Substitutions in a minibinder directed at acetylacetone-cleaving enzyme

The target is acetylacetone-cleaving enzyme, with the sequence: MNQIQKPQDAYVQVDQVEWQDFPAQFHTGGVKWKLLHVSPEFGIWTVMFYCPNGSILLPHIHHGPAEGYVFDGILELRGGPENGGALCIKHGFLYEATGAEHEETKMLADTTFILQMVGPITWKTADGKDVNQTWSTAQDLWEQQTAA

The starting minibinder has the sequence: SLEEYYFSKFRSAAINLAAYLAFAAWRAENGLLDSPEARRKARRTLRVHMNIARDDRRRYIDYLRRR

Computed backbone of the complex, before any changes:
């Protein structure tokens, strides 16, 4: 926590960062995550996800823009094309506008993607509560999970 | 330092709130907030930004008082 005193360059070899369990309140099906970087200057946070086939990211709202890239797999966004959404597959780029609201995001294959977020998101958790997540709550969680 | 961390949380939240206000103004000027649903969603996001900035400011002030 005290190491965030001023902006610093960071160079991350992603395959040397160990996957951690994504909080159960935000998903089903064993999703893993990596926090790659936070930039407090503009409230930016960059996360990789590994999502097993059949896993689900629970409904959430982006309160700033987010951009992502799928390395492998299939994300069913907003219920897929039949429901006005999309399938985002390997080498797919995705953009989530400020105020974008998602119903469940379902994985139709083992899926690995990166997401860079600006500002907070709100999760509608499994117990019906709204929970906000920001660069700093993500950093606090990551530090807690990796301190062992 | 913990002081710098608490300040950076407040500063980030304030910057994101300011950016959102500019974006909301641009949307209004361009007719993108004309429907009741668009306005409702915009107010929801504004409220989240305002609440986070308020809470992070309070945490920073509370930290300073306890030091």
């Amino acid at each position: 926590m005290n190491q965030i005193q001023k902006p610093q360059d960071a160079y991350v070899q992603v395959d040397q960062v160990e996957w951690q369990d994504f909080p159960a309140q935000f998903h089903t099906g064993g999703v893993k995550w990596k926090l790659l970087h936070v930039s407090p200057e503009f409230g930016i946070w960059t996360v990789m996800f590994y999502c097993p086939n059949g896993s689900i990211l629970l409904p959430h709202i982006h309160h700033g823009p987010a951009e992502g890239y799928v390395f492998d797999g299939i994300l069913e966004l907003r219920g897929g094309p039949e429901n006005g959404g999309a399938l985002c597959i390997k080498h797919g780029f995705l953009y989530e506008a400020t105020g974008a609201e998602h119903e469940e995001t379902k994985m139709l294959a083992d899926t690995t993607f990166i997401l860079q977020m600006v500002g907070p998101i709100t999760w509608k958790t499994a117990d019906g509560k709204d929970v906000n997540q920001t660069w700093s709550t993500a950093q606090d969680l990551w530090e807690q999970q990796t301190a062992a | 330092s913990l002081e710098e961390y608490y300040f950076s949380k407040f500063r980030s939240a304030a910057i994101n709130l300011a950016a959102y206000l500019a974006f909301a103004a641009w949307r209004a000027e361009n007719g993108l907030l004309d429907s009741p649903e668009a306005r409702r969603k915009a107010r929801r996001t504004l409220r989240v930004h305002m609440n986070i900035a308020r809470d992070d400011r309070r945490r920073y002030i509370d930290y300073l008082r306890r030091r």

All structures and binding effects described here, however plausible, are computed predictions rather than measurements.

1. Benchmarked against the starting design, which serves as the first reference, the Y5W/K9T/R44A/H49I variant ranks far lower for predicted binding. In the reference, binder Y5 and K9 on helix 1 lie against target W135, and Y5 hydrogen-bonds to target S136 and D140. On helix 2, R44 forms a salt bridge with target E101, and H49 bonds to the backbone of target H63. The variant cannot be placed reliably on the target, perhaps because both helices lose polar anchors at once.

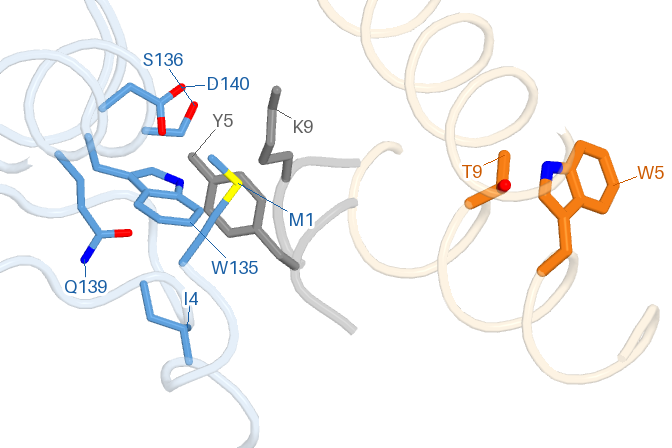
Y5W and K9T, laid onto the reference pose near target I4, W135, S136 and D140, with old side chains gray, new ones orange and target residues blue. Each close-up shows one of several predicted models, with close polar atoms joined by dashes; the text counts only contacts that most of the models share.

2. Given S1D, L2D, L21I and F23L, predicted binding rises, and this variant becomes the reference. Binder D1 grazes target Q3, position 2 gives up its contact with target M1, and position 21 remains without a steady partner. The smaller L23 still rests against target T98, whose backbone gains a hydrogen bond from binder R27. That bond may contribute, but no single substitution can be credited.

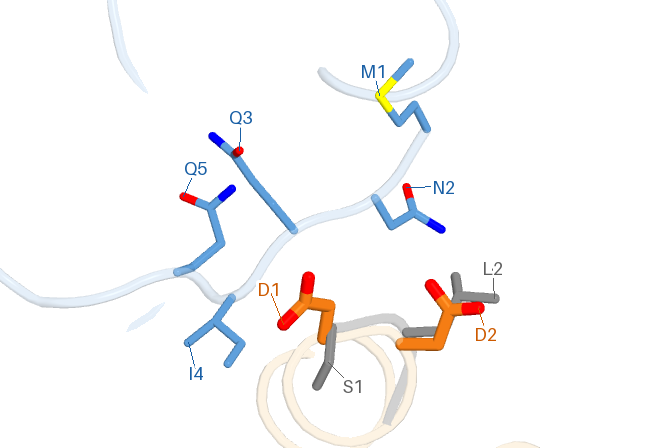
S1D and L2D beside target residues M1 to Q5.

3. Variant V48M behaves in the prediction as a severely compromised binder. In the reference, V48 on helix 2 fits against target H63 and P120, whereas with methionine no dependable binding mode emerges. Since this is the only change, the site appears to suit a compact, branched side chain and to lack room for a longer one.

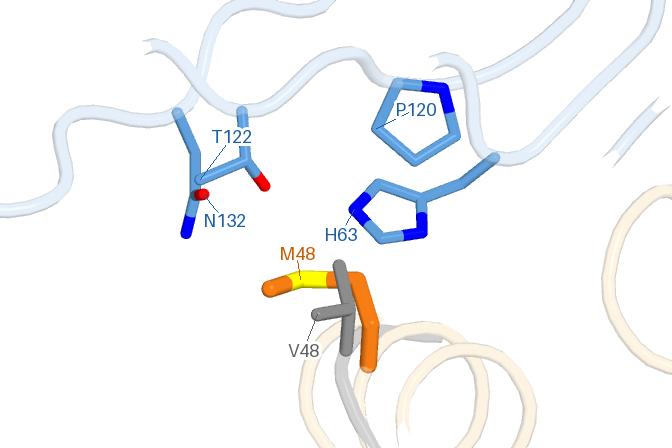
V48M with target H63, P120, T122 and N132.

4. Compared with the reference, the A22L variant ranks about equally for predicted binding and is not carried forward. Neither side chain at this helix 1 position makes lasting contact with the target, so the added hydrophobic bulk presumably has nothing to engage.

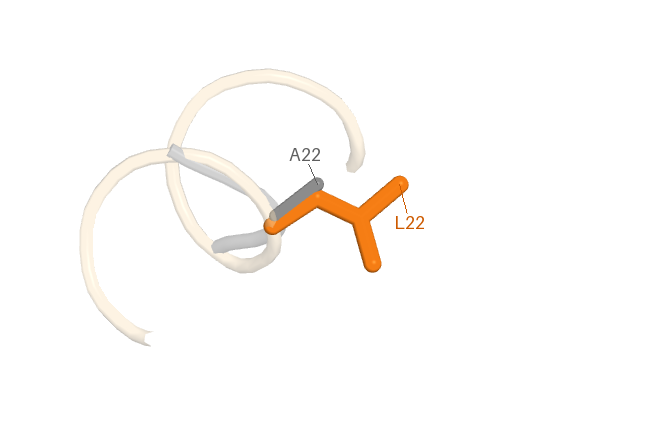
A22L, with no target residue close enough to be drawn.

5. With E4I, R27N, V48N and H49A, modelled binding drops sharply. In the reference, E4 touches target I4, R27 bonds to target T98, and V48 and H49 both sit against target H63 and P120. The variant's placement is uncertain. A polar amide at 48 and the removal of the ring at 49 plausibly undo that shared patch, although the other substitutions may also matter.

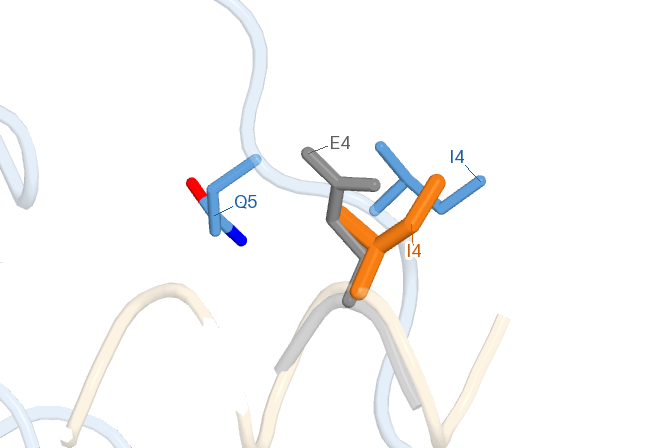
E4I, laid onto the reference pose, with target I4 and Q5.

6. Variant D2E/S8Y/R27M/T45N is predicted to be a much poorer binder. Of the original residues, D2 has no steady partner, S8 lies against target W135, and R27 and T45 hydrogen-bond to target T98 and H63, respectively. Tyrosine may crowd the tryptophan, and methionine cannot replace arginine as a hydrogen-bond donor, but no reliable complex is available to check either idea.

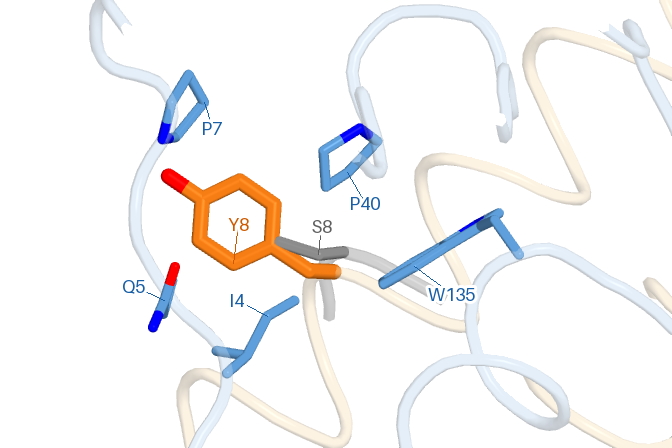
S8Y with target I4, P7, P40 and W135.

7. Against the reference, the K9L/S12V/K41L/I52L variant ranks lower for computed binding. V12 sits against target P40 and W135 but lacks the hydroxyl through which serine bonded to them. L9 and L52 lose contact with target S136 and N132, respectively, while position 41 stays peripheral. Binder R11 gains a bond to the backbone of target P40, which apparently does not offset the lost contacts.

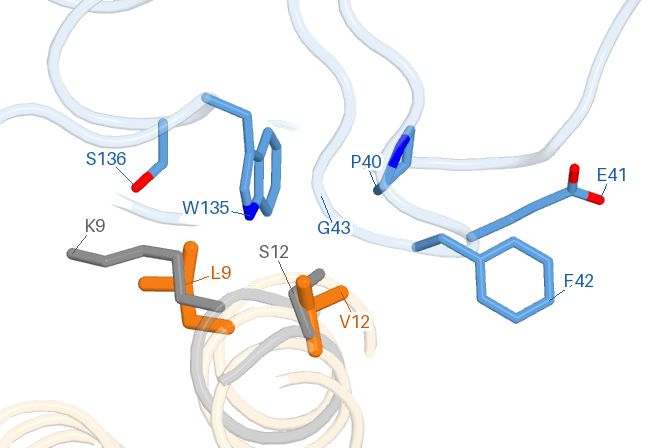
S12V and K9L with target P40, W135 and S136.

8. Predicted binding falls steeply with Y5H, S12T, R27N and R44V. H5 and N27 disengage, losing the hydrogen bonds to target D140 and T98, although T12 keeps the bond to the backbone of target P40. V44 forfeits the salt bridge with target E101; binder R40 takes it over, but binder E37 brings a like charge close by. The shorter side chains probably cannot reach the old partners.

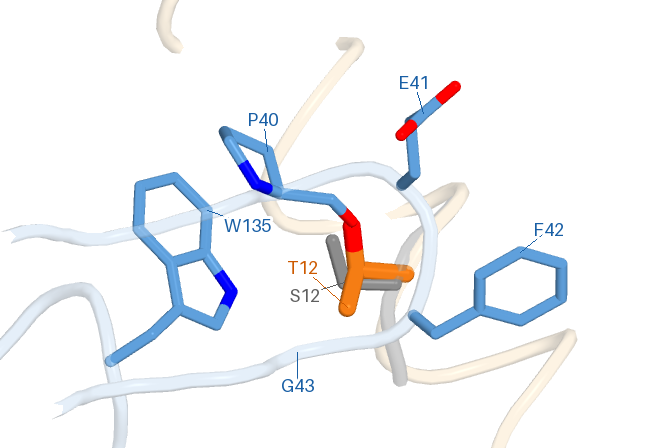
S12T with target P40 to G43 and W135.

9. Variant E4D/L23I behaves as a compromised binder in the prediction. D4, one carbon shorter than glutamate, no longer meets target I4, and I23 only brushes target T98. Each substitution preserves chemical character, which suggests that reach or shape matters at one or both positions.

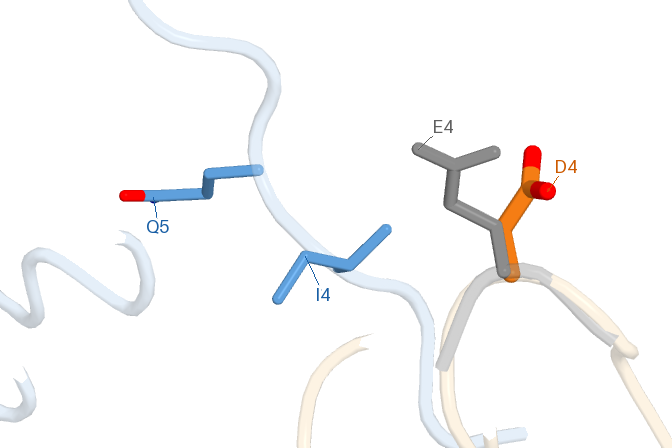
E4D with target I4 and Q5.

10. Benchmarked against the reference, the E4Y/A53V variant ranks higher for predicted binding and replaces it. Where glutamate met only target I4, tyrosine lies along target Q5, K6 and P7. Binder Y5 now touches target I4, and R11 bonds to the backbone of target E41. A broad aromatic ring suits proline and the aliphatic parts of long side chains, so Y4 is the likelier contributor. V53 has no steady target contact, though an indirect effect remains possible.

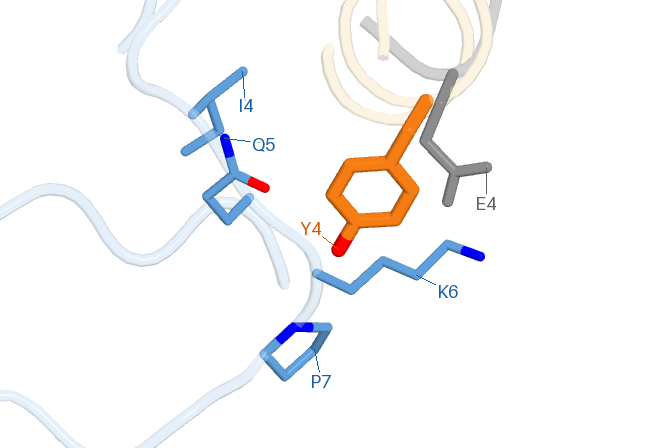
E4Y with target I4, Q5, K6 and P7.

11. Given K9S alone, computed binding rises, and the variant becomes the reference. Lysine leaned against target W135 and S136, whereas serine hydrogen-bonds to S136. Binder Y5 also gains a bond to that residue's backbone, and D1 pairs backbone to backbone with target I4. The small hydroxyl side chain seems to supply a specific bond while letting the start of helix 1 settle against the target.

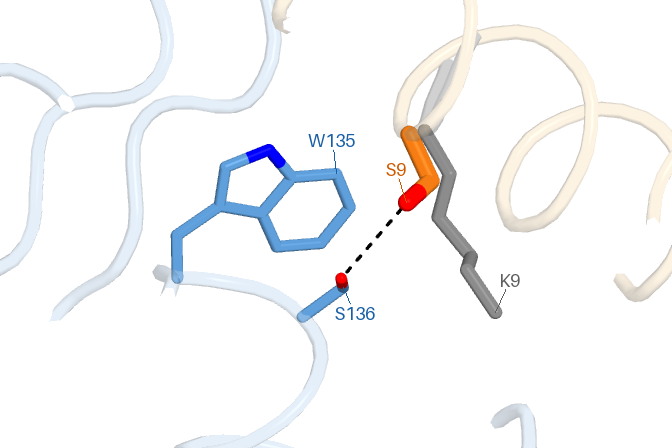
K9S with target W135 and S136.

12. Variant Y5R is modelled as a weaker binder. Tyrosine contacts target N2, I4, W135 and S136 and hydrogen-bonds to target S136 and D140. Arginine keeps the contact with target I4 and forms salt bridges with target D140 and E143, but gives up the rest. Charge pairing thus appears to be worth less here than an aromatic ring tipped with a hydroxyl.

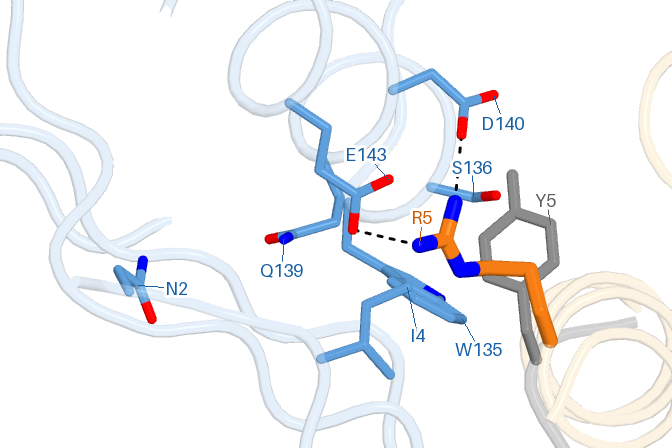
Y5R with target N2, I4, W135, S136, D140 and E143.

13. Relative to the reference, the D2T/S12V/T45Y/V48M variant ranks far lower for predicted binding. The replaced D2, S12 and T45 hydrogen-bond to target N2, W135 and H63, respectively, and the variant has no trustworthy bound arrangement. V48M was highly unfavorable alone in an earlier reference and could suffice, so the cost of the other substitutions is unknown.

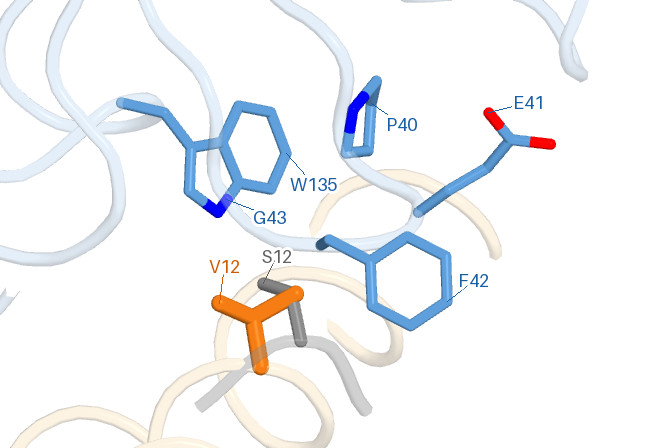
S12V with target P40 to G43 and W135.

14. With Y4D, S9A, R11L and N30R, expected binding drops greatly. Of the stretch covered by tyrosine, D4 retains only target I4. A9 loses the hydrogen bond to target S136, L11 loses that to target E41, and position 30 remains outside the interface. New contacts from binder S8, S12 and I15 to target P40 or F42 apparently cannot make up for these combined losses.

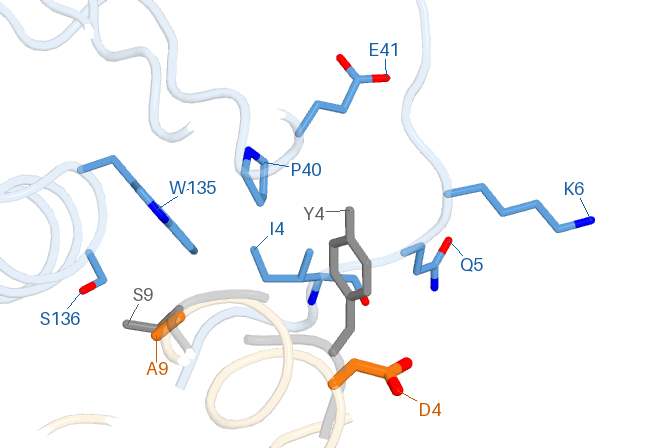
Y4D and S9A with target I4, Q5, K6, P40, W135 and S136.

15. Variant D2L/Y4E/S9K/I21L, which restores starting residues at those positions, is predicted to be a poorer binder. L2 and E4 make no lasting target contact, K9 trades its hydrogen bond for simple contact with target W135 and S136, and position 21 stays uninvolved. Binder S12 regains its bond to target P40, but D1 loses its pairing with target I4. The result agrees with the earlier gains involving Y4 and S9.

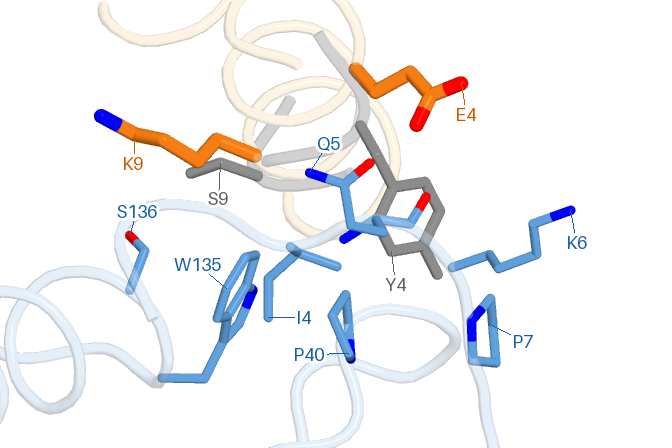
Y4E and S9K with target I4 to P7, P40, W135 and S136.

16. Set against the reference, the Y4E/R27I variant ranks far lower for modelled binding. E4 only skims target I4 and Q5, and I27 cannot bond to the backbone of target T98. Binder D1 and R11 also lose their bonds to target I4 and E41. Variant 15 carries Y4E with a smaller penalty, which hints at a role for R27, although the accompanying substitutions differ.

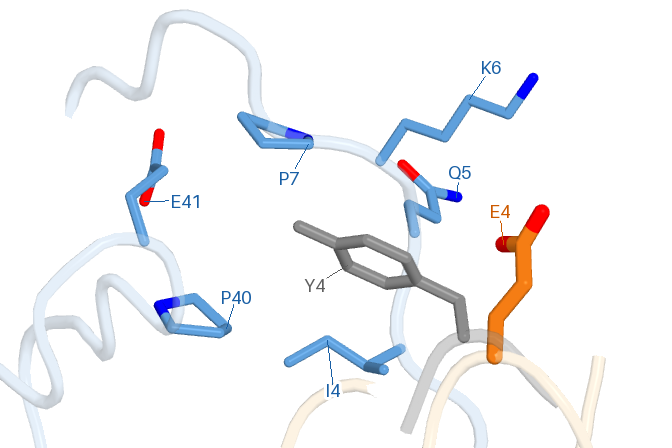
Y4E with target I4 to P7, P40 and E41.

17. Given Y4G, I15Y, T45F and R59H, predicted binding falls markedly. Glycine removes the ring lying along target I4 to P7, and phenylalanine removes the hydroxyl bonded to target H63, while the original I15 and R59 make only marginal contacts. Either removal could be costly, but the variant's position on the target is too uncertain to tell.

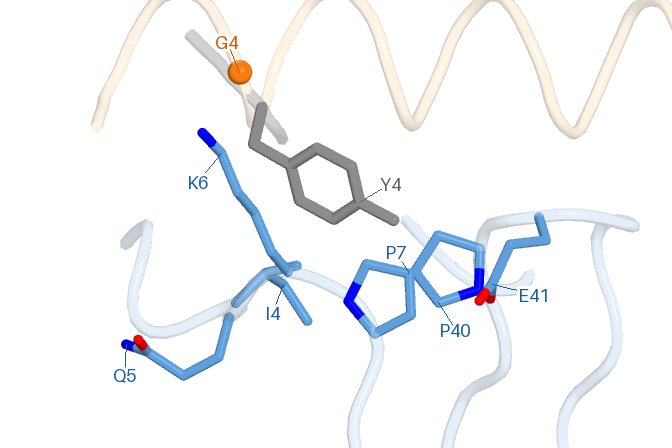
Y4G, laid onto the reference pose, with target I4 to P7, P40 and E41.

18. Variant D2M/R11L/L23I/R59E behaves as a heavily compromised binder in the prediction. M2 and L11 lose the hydrogen bonds to target N2 and E41, and I23 scarcely reaches target T98. E59 gives up a faint contact with target S136 and D140, possibly through repulsion from the aspartate. Binder D1 and Y5 also lose their bonds to target I4 and D140, so the penalty may be spread over several sites.

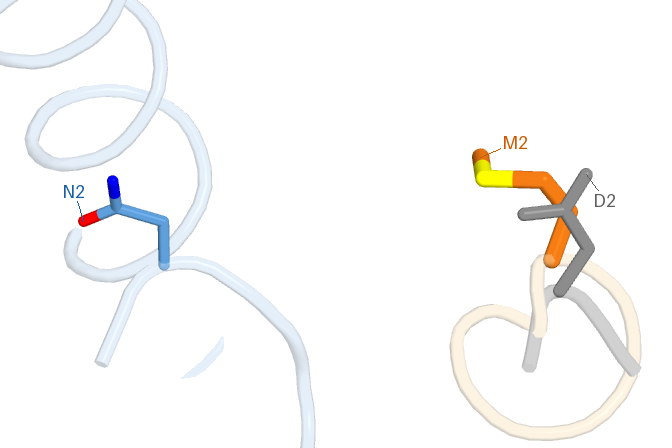
D2M with target N2.

The best design overall is variant 11, which carries S1D, L2D, E4Y, K9S, L21I, F23L and A53V. It ranks far above the starting design for predicted binding, and its interface is modelled with confidence.

Its sequence is: DDEYYYFSSFRSAAINLAAYIALAAWRAENGLLDSPEARRKARRTLRVHMNIVRDDRRRYIDYLRRR

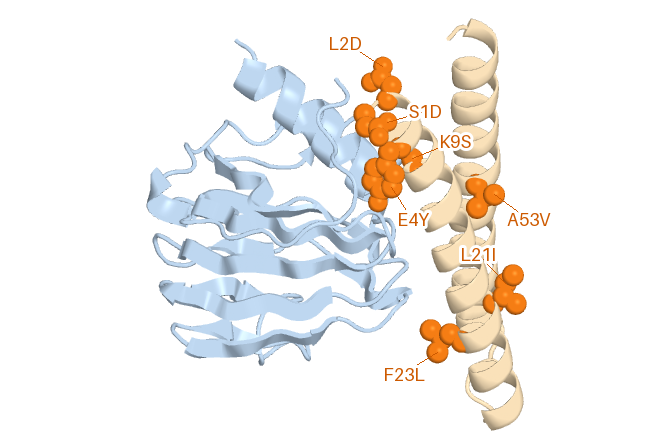
The final complex, with the target pale blue, the binder pale orange and side chains that differ from the start as orange spheres.

On helix 1, the predictions favor tyrosine at position 4, covering target I4 to P7 and P40, and at position 5, touching target W135 while bonding to target S136 and D140. Around target W135 and S136 they favor small serines at 8, 9 and 12, although only S9 is supported by a single substitution. D2 bonds to target N2, and R11, N16 and R27 offer hydrogen bonds to the backbone of target E41, F42 and T98. Y20 and L23 provide nonpolar surface against target T98.

On helix 2, the favored design keeps a positive R44 opposite target E101. It surrounds target H63 and P120 with the hydrogen-bonding T45 and H49 and the branched hydrophobic V48 and I52.

The clearest substitutions to avoid are methionine at 48 and arginine at 5. Combined variants also argue against acidic residues at 4 and against replacing hydrogen-bonding side chains with hydrophobic ones, while added bulk at 22, away from the interface, brings no predicted gain.